# A nanobody interface on a DUF4242 protein

The target was a DUF4242 domain-containing protein from an unclassified member of the Actinomycetota, possibly one domain of a longer chain. Its site brought together helical residues, including A26, F27, R68 and L71, and loop residues, including G13, T17, G74 and V76. All structures and effects described here were computed, and none rests on measurement.

Target sequence: MPYFIDTHDQARGTYPTGIDVPGLAAFLPGFLEACAAEGVAVQTGYVNLEAGKITCITTGPDAEAVRRAHLAVGYVPDPEITQVSTISPADLFFPTPSA

Starting nanobody: QVQLVESGGGLVQAGGTLKLSCAASGSVSGIILMAWYRQAPGKQRELVASIDLNGGIYYADSVKGRFTISKDNAENTLYLRMNSLKPEDTAVYYCKAFQDGLYFPLKYWGQGTQVTVSS

Predicted starting complex, target first:
């Protein structure tokens, strides 16, 4: 299942005004339901609430599924939801052999 | 409170064109996302297209290339131009708006307008 990254930013209007930890806790169940309806699973989130920034890591069938999950709950989606993978120094020095 | 009123629905032959309008009124400041949904008989309501405050646009795969969403911010009116209509586009079309709120966006629905596409 591919991984996706998207960022919400208060300065760009893609981050709910005034959200804090209680607000995230109140919002999350509805968002998780919308994600599940699209085959999307939230893996983790990185937050700086003072700076008004949230970055989400999700898995799903494609970026449009992630976008639809946001739209369903009225979260303005990142205009560029990017498919990502991880690369570690070990992967670069000891590449996995081709199958 | 935001009130949404759809118009422009009707009966059209396959291959035809319709333009839907959704007029938003009341306390309309802070609308962050507007969308068209549709519900065919016996089916669940589905997202057709949306436009956000930054101009980001989404279309469902079933309507890409045929439908165009737009918004007139001066008149607070959302539009859906539907070209190359097919019988499977027959549905009640609903306007939806999200308004920035404390913990959740506040949600508003219009009454719906019927679109019927005859074969």
């Amino acid at each position: 299942m591919p991984y996706f990254i998207d960022t919400h930013d208060q300065a760009r209007g893609t981050y709910p005004t005034g959200i804090d930890v209680p607000g995230l806790a109140a919002f999350l169940p509805g968002f998780l339901e919308a994600c599940a309806a699209e085959g999307v699973a939230v893996q983790t989130g990185y937050v700086n609430l003072e700076a008004g920034k949230i970055t989400c890591i999700t898995t799903g069938p494609d970026a449009e599924a992630v976008r639809r999950a946001h739209l369903a709950v009225g979260y303005v989606p990142d205009p560029e939801i990017t498919q990502v993978s991880t690369i570690s120094p070990a992967d670069l020095f000891f590449p996995t052999p081709s199958a | 409170q935001v009130q949404l009123v759809e118009s422009g629905g009707g009966l059209v032959q396959a291959g035809g064109t319709l333009k839907l309008s959704c007029a938003a009124s009341g306390s309309v400041s802070g609308i962050i996302l507007m969308a068209w949904y549709r519900q065919a008989p016996g089916k669940q309501r589905e997202l057709v297209a949306s436009i956000d405050l930054n101009g980001g646009i989404y279309y469902a795969d079933s309507v890409k290339g045929r439908f165009t969403i737009s918004k007139d911010n001066a008149e607070n009116t959302l539009y859906l131009r539907m070209n190359s209509l097919k019988p499977e586009d027959t549905a009640v079309y609903y306007c939806k708006a999200f308004q920035d709120g404390l913990y959740f966006p506040l949600k508003y629905w219009g009454q719906g307008t019927q679109v019927t596409v005859s074969s």

Numbering is sequential along each chain and follows no antibody scheme. Changes always refer to the binder, and each design was compared with the parent, the best design up to that point.

## CDR1 and CDR3 at the target's loops and helices

In this model, I32Q, Y103W and P105S together appeared to leave the binder far worse at binding. In CDR3, the larger W103 reached beyond the target's G23 to D20 and P22, but S105 only grazed G74, against which proline had rested. Q32 in CDR1 remained peripheral, and binder L53 and F104 lost their packing on target V76 and A26, respectively.

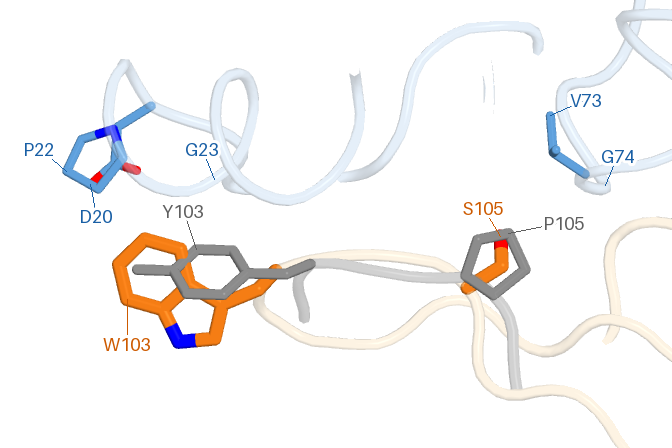
Y103W and P105S near target D20, P22, G23 and G74, with old side chains gray, new ones orange and target residues blue. Here and below, any dashes link polar atoms that lie close in one sampled model; the text goes by what most predictions agree on, which may be fewer bonds.

For predicted binding, the combination of L33N, Y103A and P105S was strongly detrimental. No reliable pose emerged. Binder L33 had lain against target L71 and G74, a nonpolar patch probably ill suited to an amide, while alanine removed the ring that had covered G23.

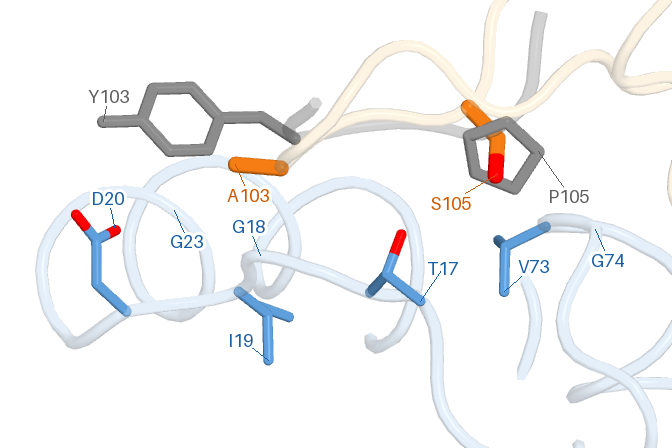
Y103A and P105S near target G23, V73 and G74.

The computed effect of I32V, F98L and Y103K was a large decrease in binding. The complex could not be placed with confidence. CDR3 had given up aromatic rings at target V73 and G74 (F98) and at G23 (Y103), plausibly a greater loss than the trimming of I32.

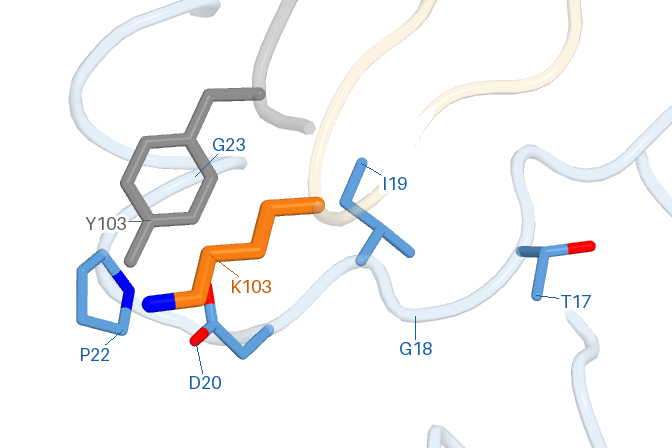
Y103K near target D20, P22 and G23.

Predicted binding after N54Q, F98R and G101H was much reduced, and the pose was uncertain. Arginine put a charge where F98 had met nonpolar surface. Lengthening N54 in CDR2 may also have disturbed its hydrogen bond to the backbone of target R12, and histidine added bulk near T17.

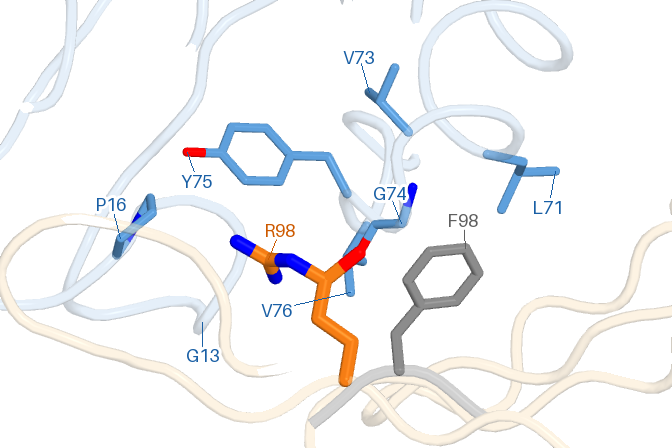
F98R near target V73, G74 and Y75.

L33T, K96M and D100L appeared to make the modelled binder far weaker, without a dependable pose. Leucine could not reproduce the side-chain hydrogen bond from D100 to target T17, and threonine offered less nonpolar surface to L71. Binder K96 had only brushed target A72.

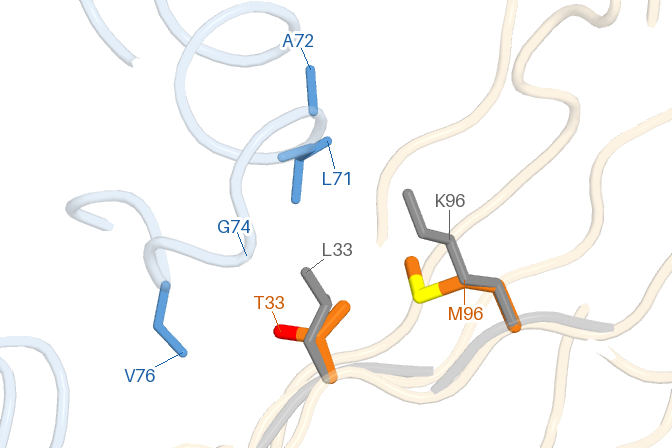
L33T and K96M near target L71, A72 and G74, with the variant overlaid on the parent's pose.

## CDR2 and the surrounding contacts

As far as predicted binding went, L53S, N54I and D100H were beneficial. I54 exchanged the hydrogen bond to target R12 for packing against G13, V76 and P79, a largely nonpolar surface that may suit a branched hydrocarbon. S53 made only light contact, and H100 leaned on T17 in place of a hydrogen bond. All three changes passed into the new parent.

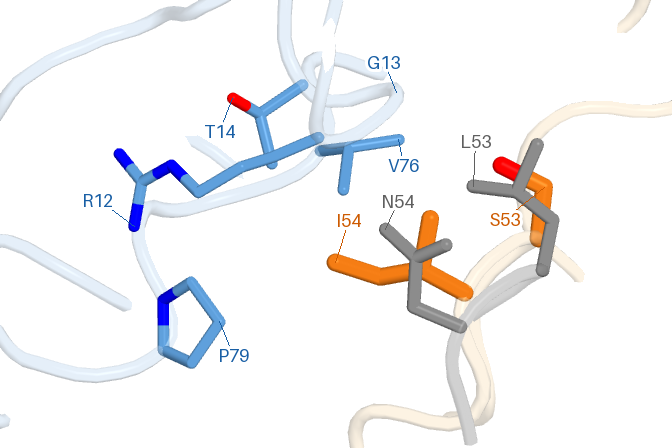
N54I and L53S near target R12, G13, V76 and P79.

With S50T, F98L and Y103L, computed binding fell sharply and no convincing pose remained. The leucines preserved hydrophobicity, so ring shape may have mattered against target V73 and G74 or against P22 and G23. Binder S50 had scarcely reached L71.

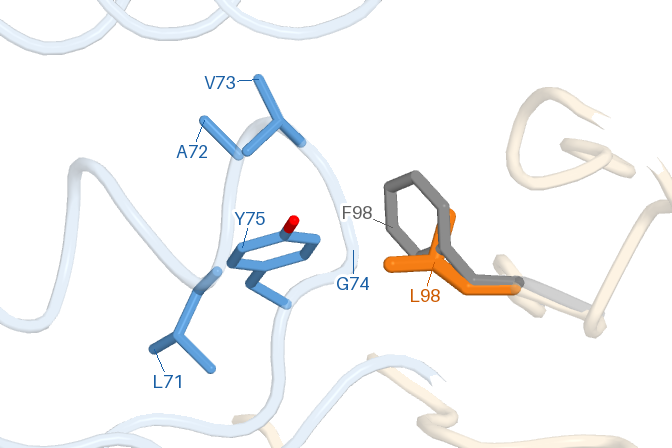
F98L near target V73 and G74, with the variant overlaid on the parent's pose.

Binding after S53G, F98L and H100R was predicted to be far poorer, with the placement unresolved. Here the F98 ring was lost while Y103 stayed, although a more flexible CDR2 or a long cation beside target T17 could also have contributed.

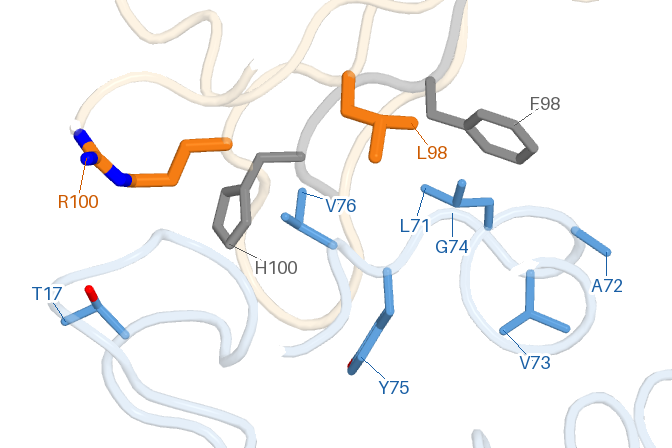
F98L and H100R near target T17, V73 and G74.

In the model, D52N, F98W and P105F left the binder much worse at binding. No trustworthy pose was found. Both F98 and P105 had rested on target G74, so enlarging them together may have crowded that loop. D52N removed a charge beside V76.

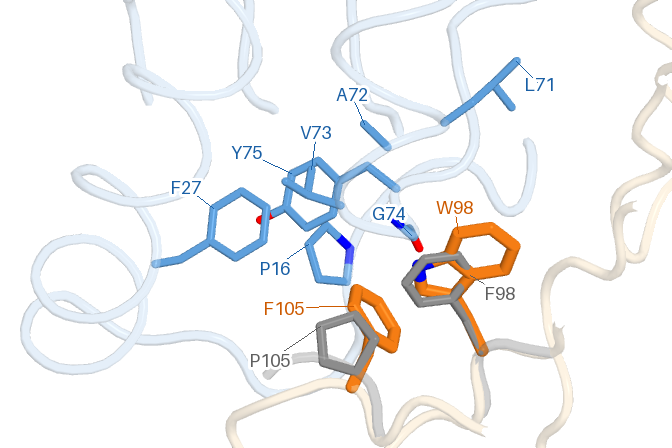
P105F and F98W near target F27, V73 and G74, with the variant overlaid on the parent's pose.

L33I, S50N and F104V proved detrimental to predicted binding. I33 kept target L71 and G74 and added V76, N50 settled against L71, and V104 still met A26 and F27. Framework residue L47, however, lost its hold on L71. The contacts offered little other explanation.

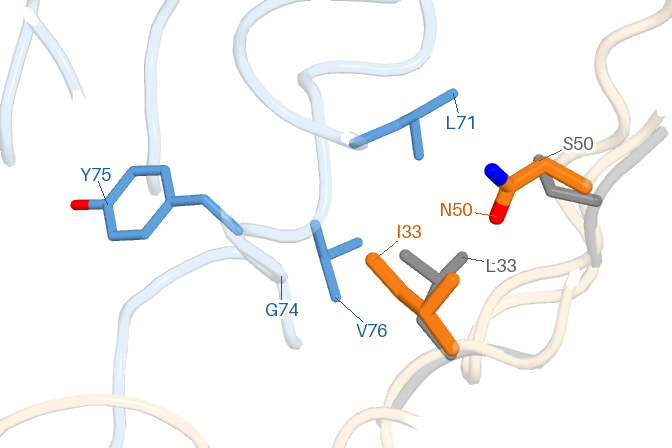
L33I and S50N near target L71, G74 and V76.

The predicted result of S50D, Y58L and Y103V was a steep loss of binding, and no firm pose survived. In CDR2, Y58 had lain along target R67, R68 and L71, which a shorter leucine might cover poorly. Aspartate brought a charge near L71, and valine removed the ring over P22 and G23.

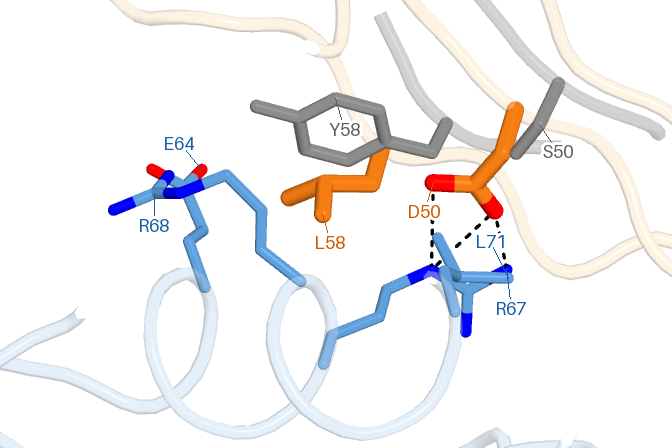
Y58L and S50D near target E64, R67, R68 and L71.

## The T17 loop and the surface around G74

Predicted binding after I32R, H100D and F104I was improved. Whereas I32 had merely skimmed target G74 and V76, the long, polar R32 donated hydrogen bonds to the G13 backbone and to T17. The restored D100 also bonded to T17, while I104 kept A26 but relinquished F27. The polar contacts were a plausible source of the gain, though no change was tested alone. This design became the parent.

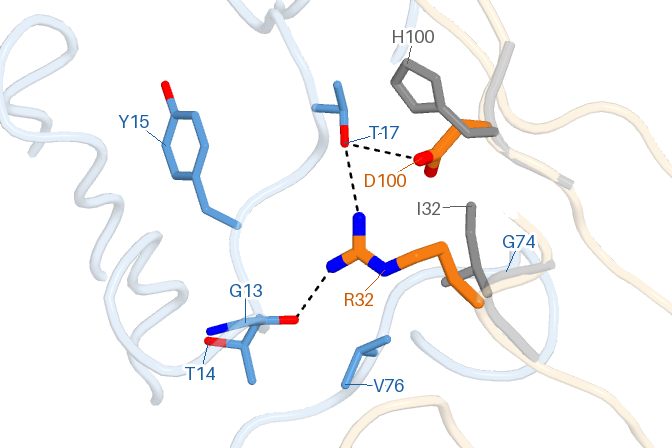
I32R and H100D near target G13 and T17.

L33M, F98I and Y103D appeared to weaken modelled binding greatly, leaving the pose in doubt. In this parent, F98 spanned target A72, V73 and G74, and Y103 covered D20, P22, G23 and A26. Aspartate sacrificed that coverage and might have been repelled by D20, while methionine altered the fit against L71.

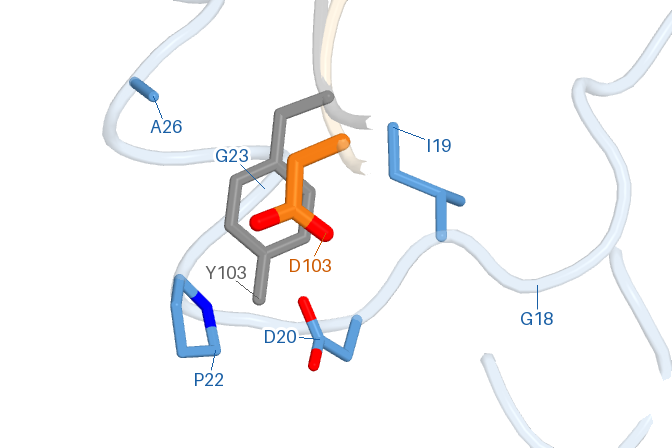
Y103D near target D20, P22, G23 and A26.

In terms of expected binding, L33V, Y58D and F98L were highly unfavorable. No credible pose was obtained. Each shortened a side chain resting on the target's R67 to G74 stretch. Aspartate might have paired with R68, but could hardly replace Y58, which both packed on it and hydrogen-bonded to it.

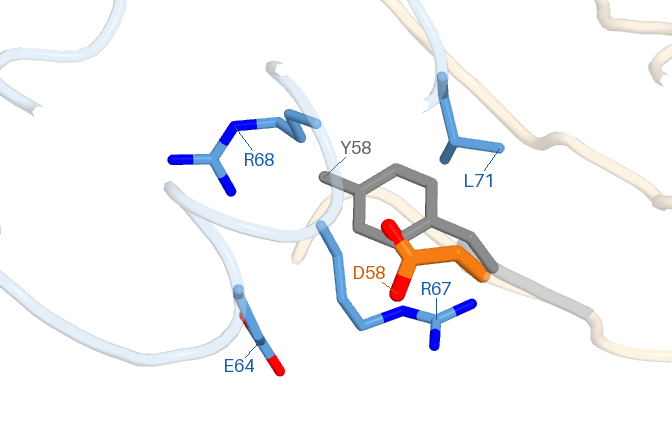
Y58D near target R67, R68 and L71.

The calculated effect of I54M, F98I and D100Y was a large drop in binding. M54 made no lasting contact, and I98 retained target V73 and G74 but not A72. Y100 left T17 to pack on P16 and bond to the V73 backbone. Binder R32 and Y58 lost their hydrogen bonds to T17 and R68, and Y103 left P22, suggesting a shift across the interface.

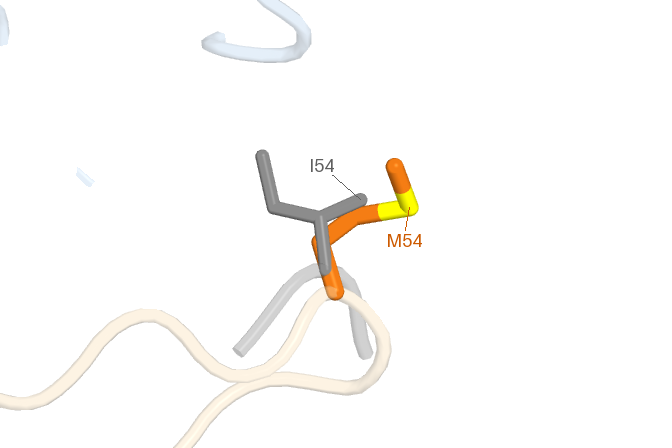
I54M, with the parent overlaid on the new pose and no target residue close enough to draw.

After L33Y, D52N and F98S, predicted binding was greatly reduced and the binder had no well-defined position. Tyrosine may have been too bulky against target L71 and G74, and serine too small to cover A72 to G74. The role of D52N beside V76 could not be separated.

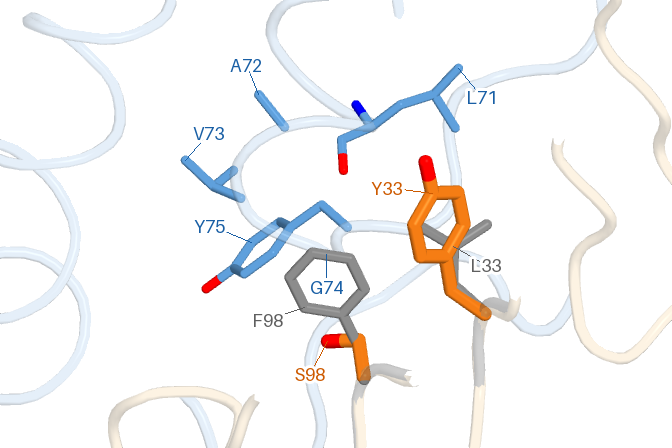
L33Y and F98S near target L71, V73 and G74, with the variant overlaid on the parent's pose.

In this model, R32I, I104G and P105F left the binder worse at binding. I32 packed on target V76 but could not make arginine's hydrogen bonds to G13 and T17, and G104 abandoned A26. F105 extended from G74 and Y75 to P16 and F27, and binder D100 engaged T17 more closely, apparently without making up the loss.

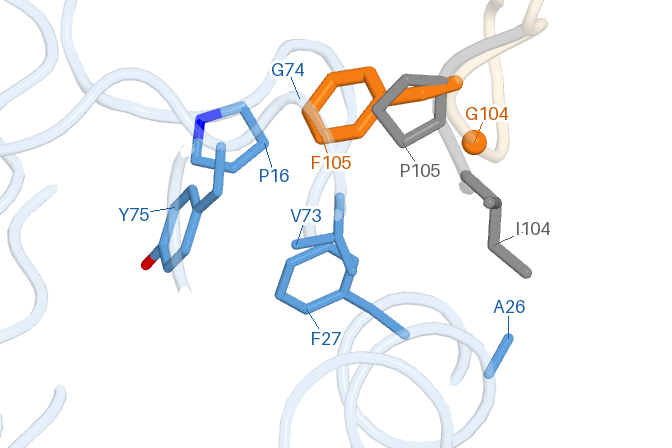
P105F and I104G near target P16, A26, F27 and G74.

## The interface as a whole

The best design carried I32R, L53S, N54I and F104I, with position 100 returned to aspartate. Its modelled interface was confident, and its predicted binding was far better than that of the starting nanobody.

Final sequence: QVQLVESGGGLVQAGGTLKLSCAASGSVSGIRLMAWYRQAPGKQRELVASIDSIGGIYYADSVKGRFTISKDNAENTLYLRMNSLKPEDTAVYYCKAFQDGLYIPLKYWGQGTQVTVSS

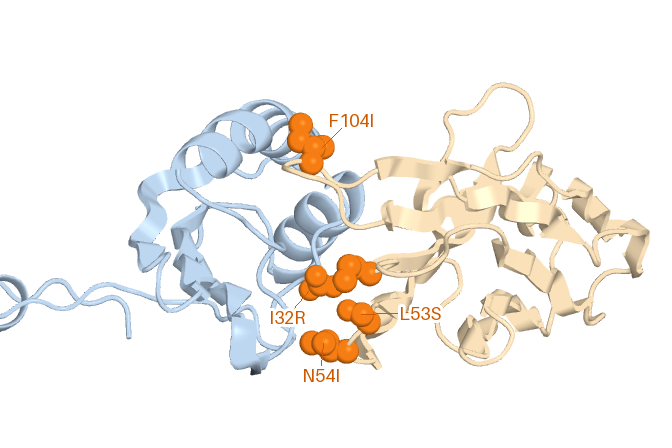
The final complex, with the target pale blue, the binder pale orange and side chains that differ from the start as orange spheres.

The predictions favored a nonpolar core over the target's L71 to G74 stretch, formed by binder L33 and F98 and flanked by L47 and P105. Tyrosines were preferred on either side, Y58 against target R68 and Y103 over P22 and G23. Every design that replaced one of these tyrosines or F98 fared far worse, although other changes always accompanied the replacement.

At the edges, the predictions favored hydrogen-bonding side chains, R32 and D100, toward the target's G13 to T17 loop, a branched hydrophobe at binder position 54 against V76 and P79, and a nonpolar side chain at 104 against A26. They argued against removing the key rings, placing polar or bulky groups at position 33, and trading the hydrogen bonds to T17 for extra bulk.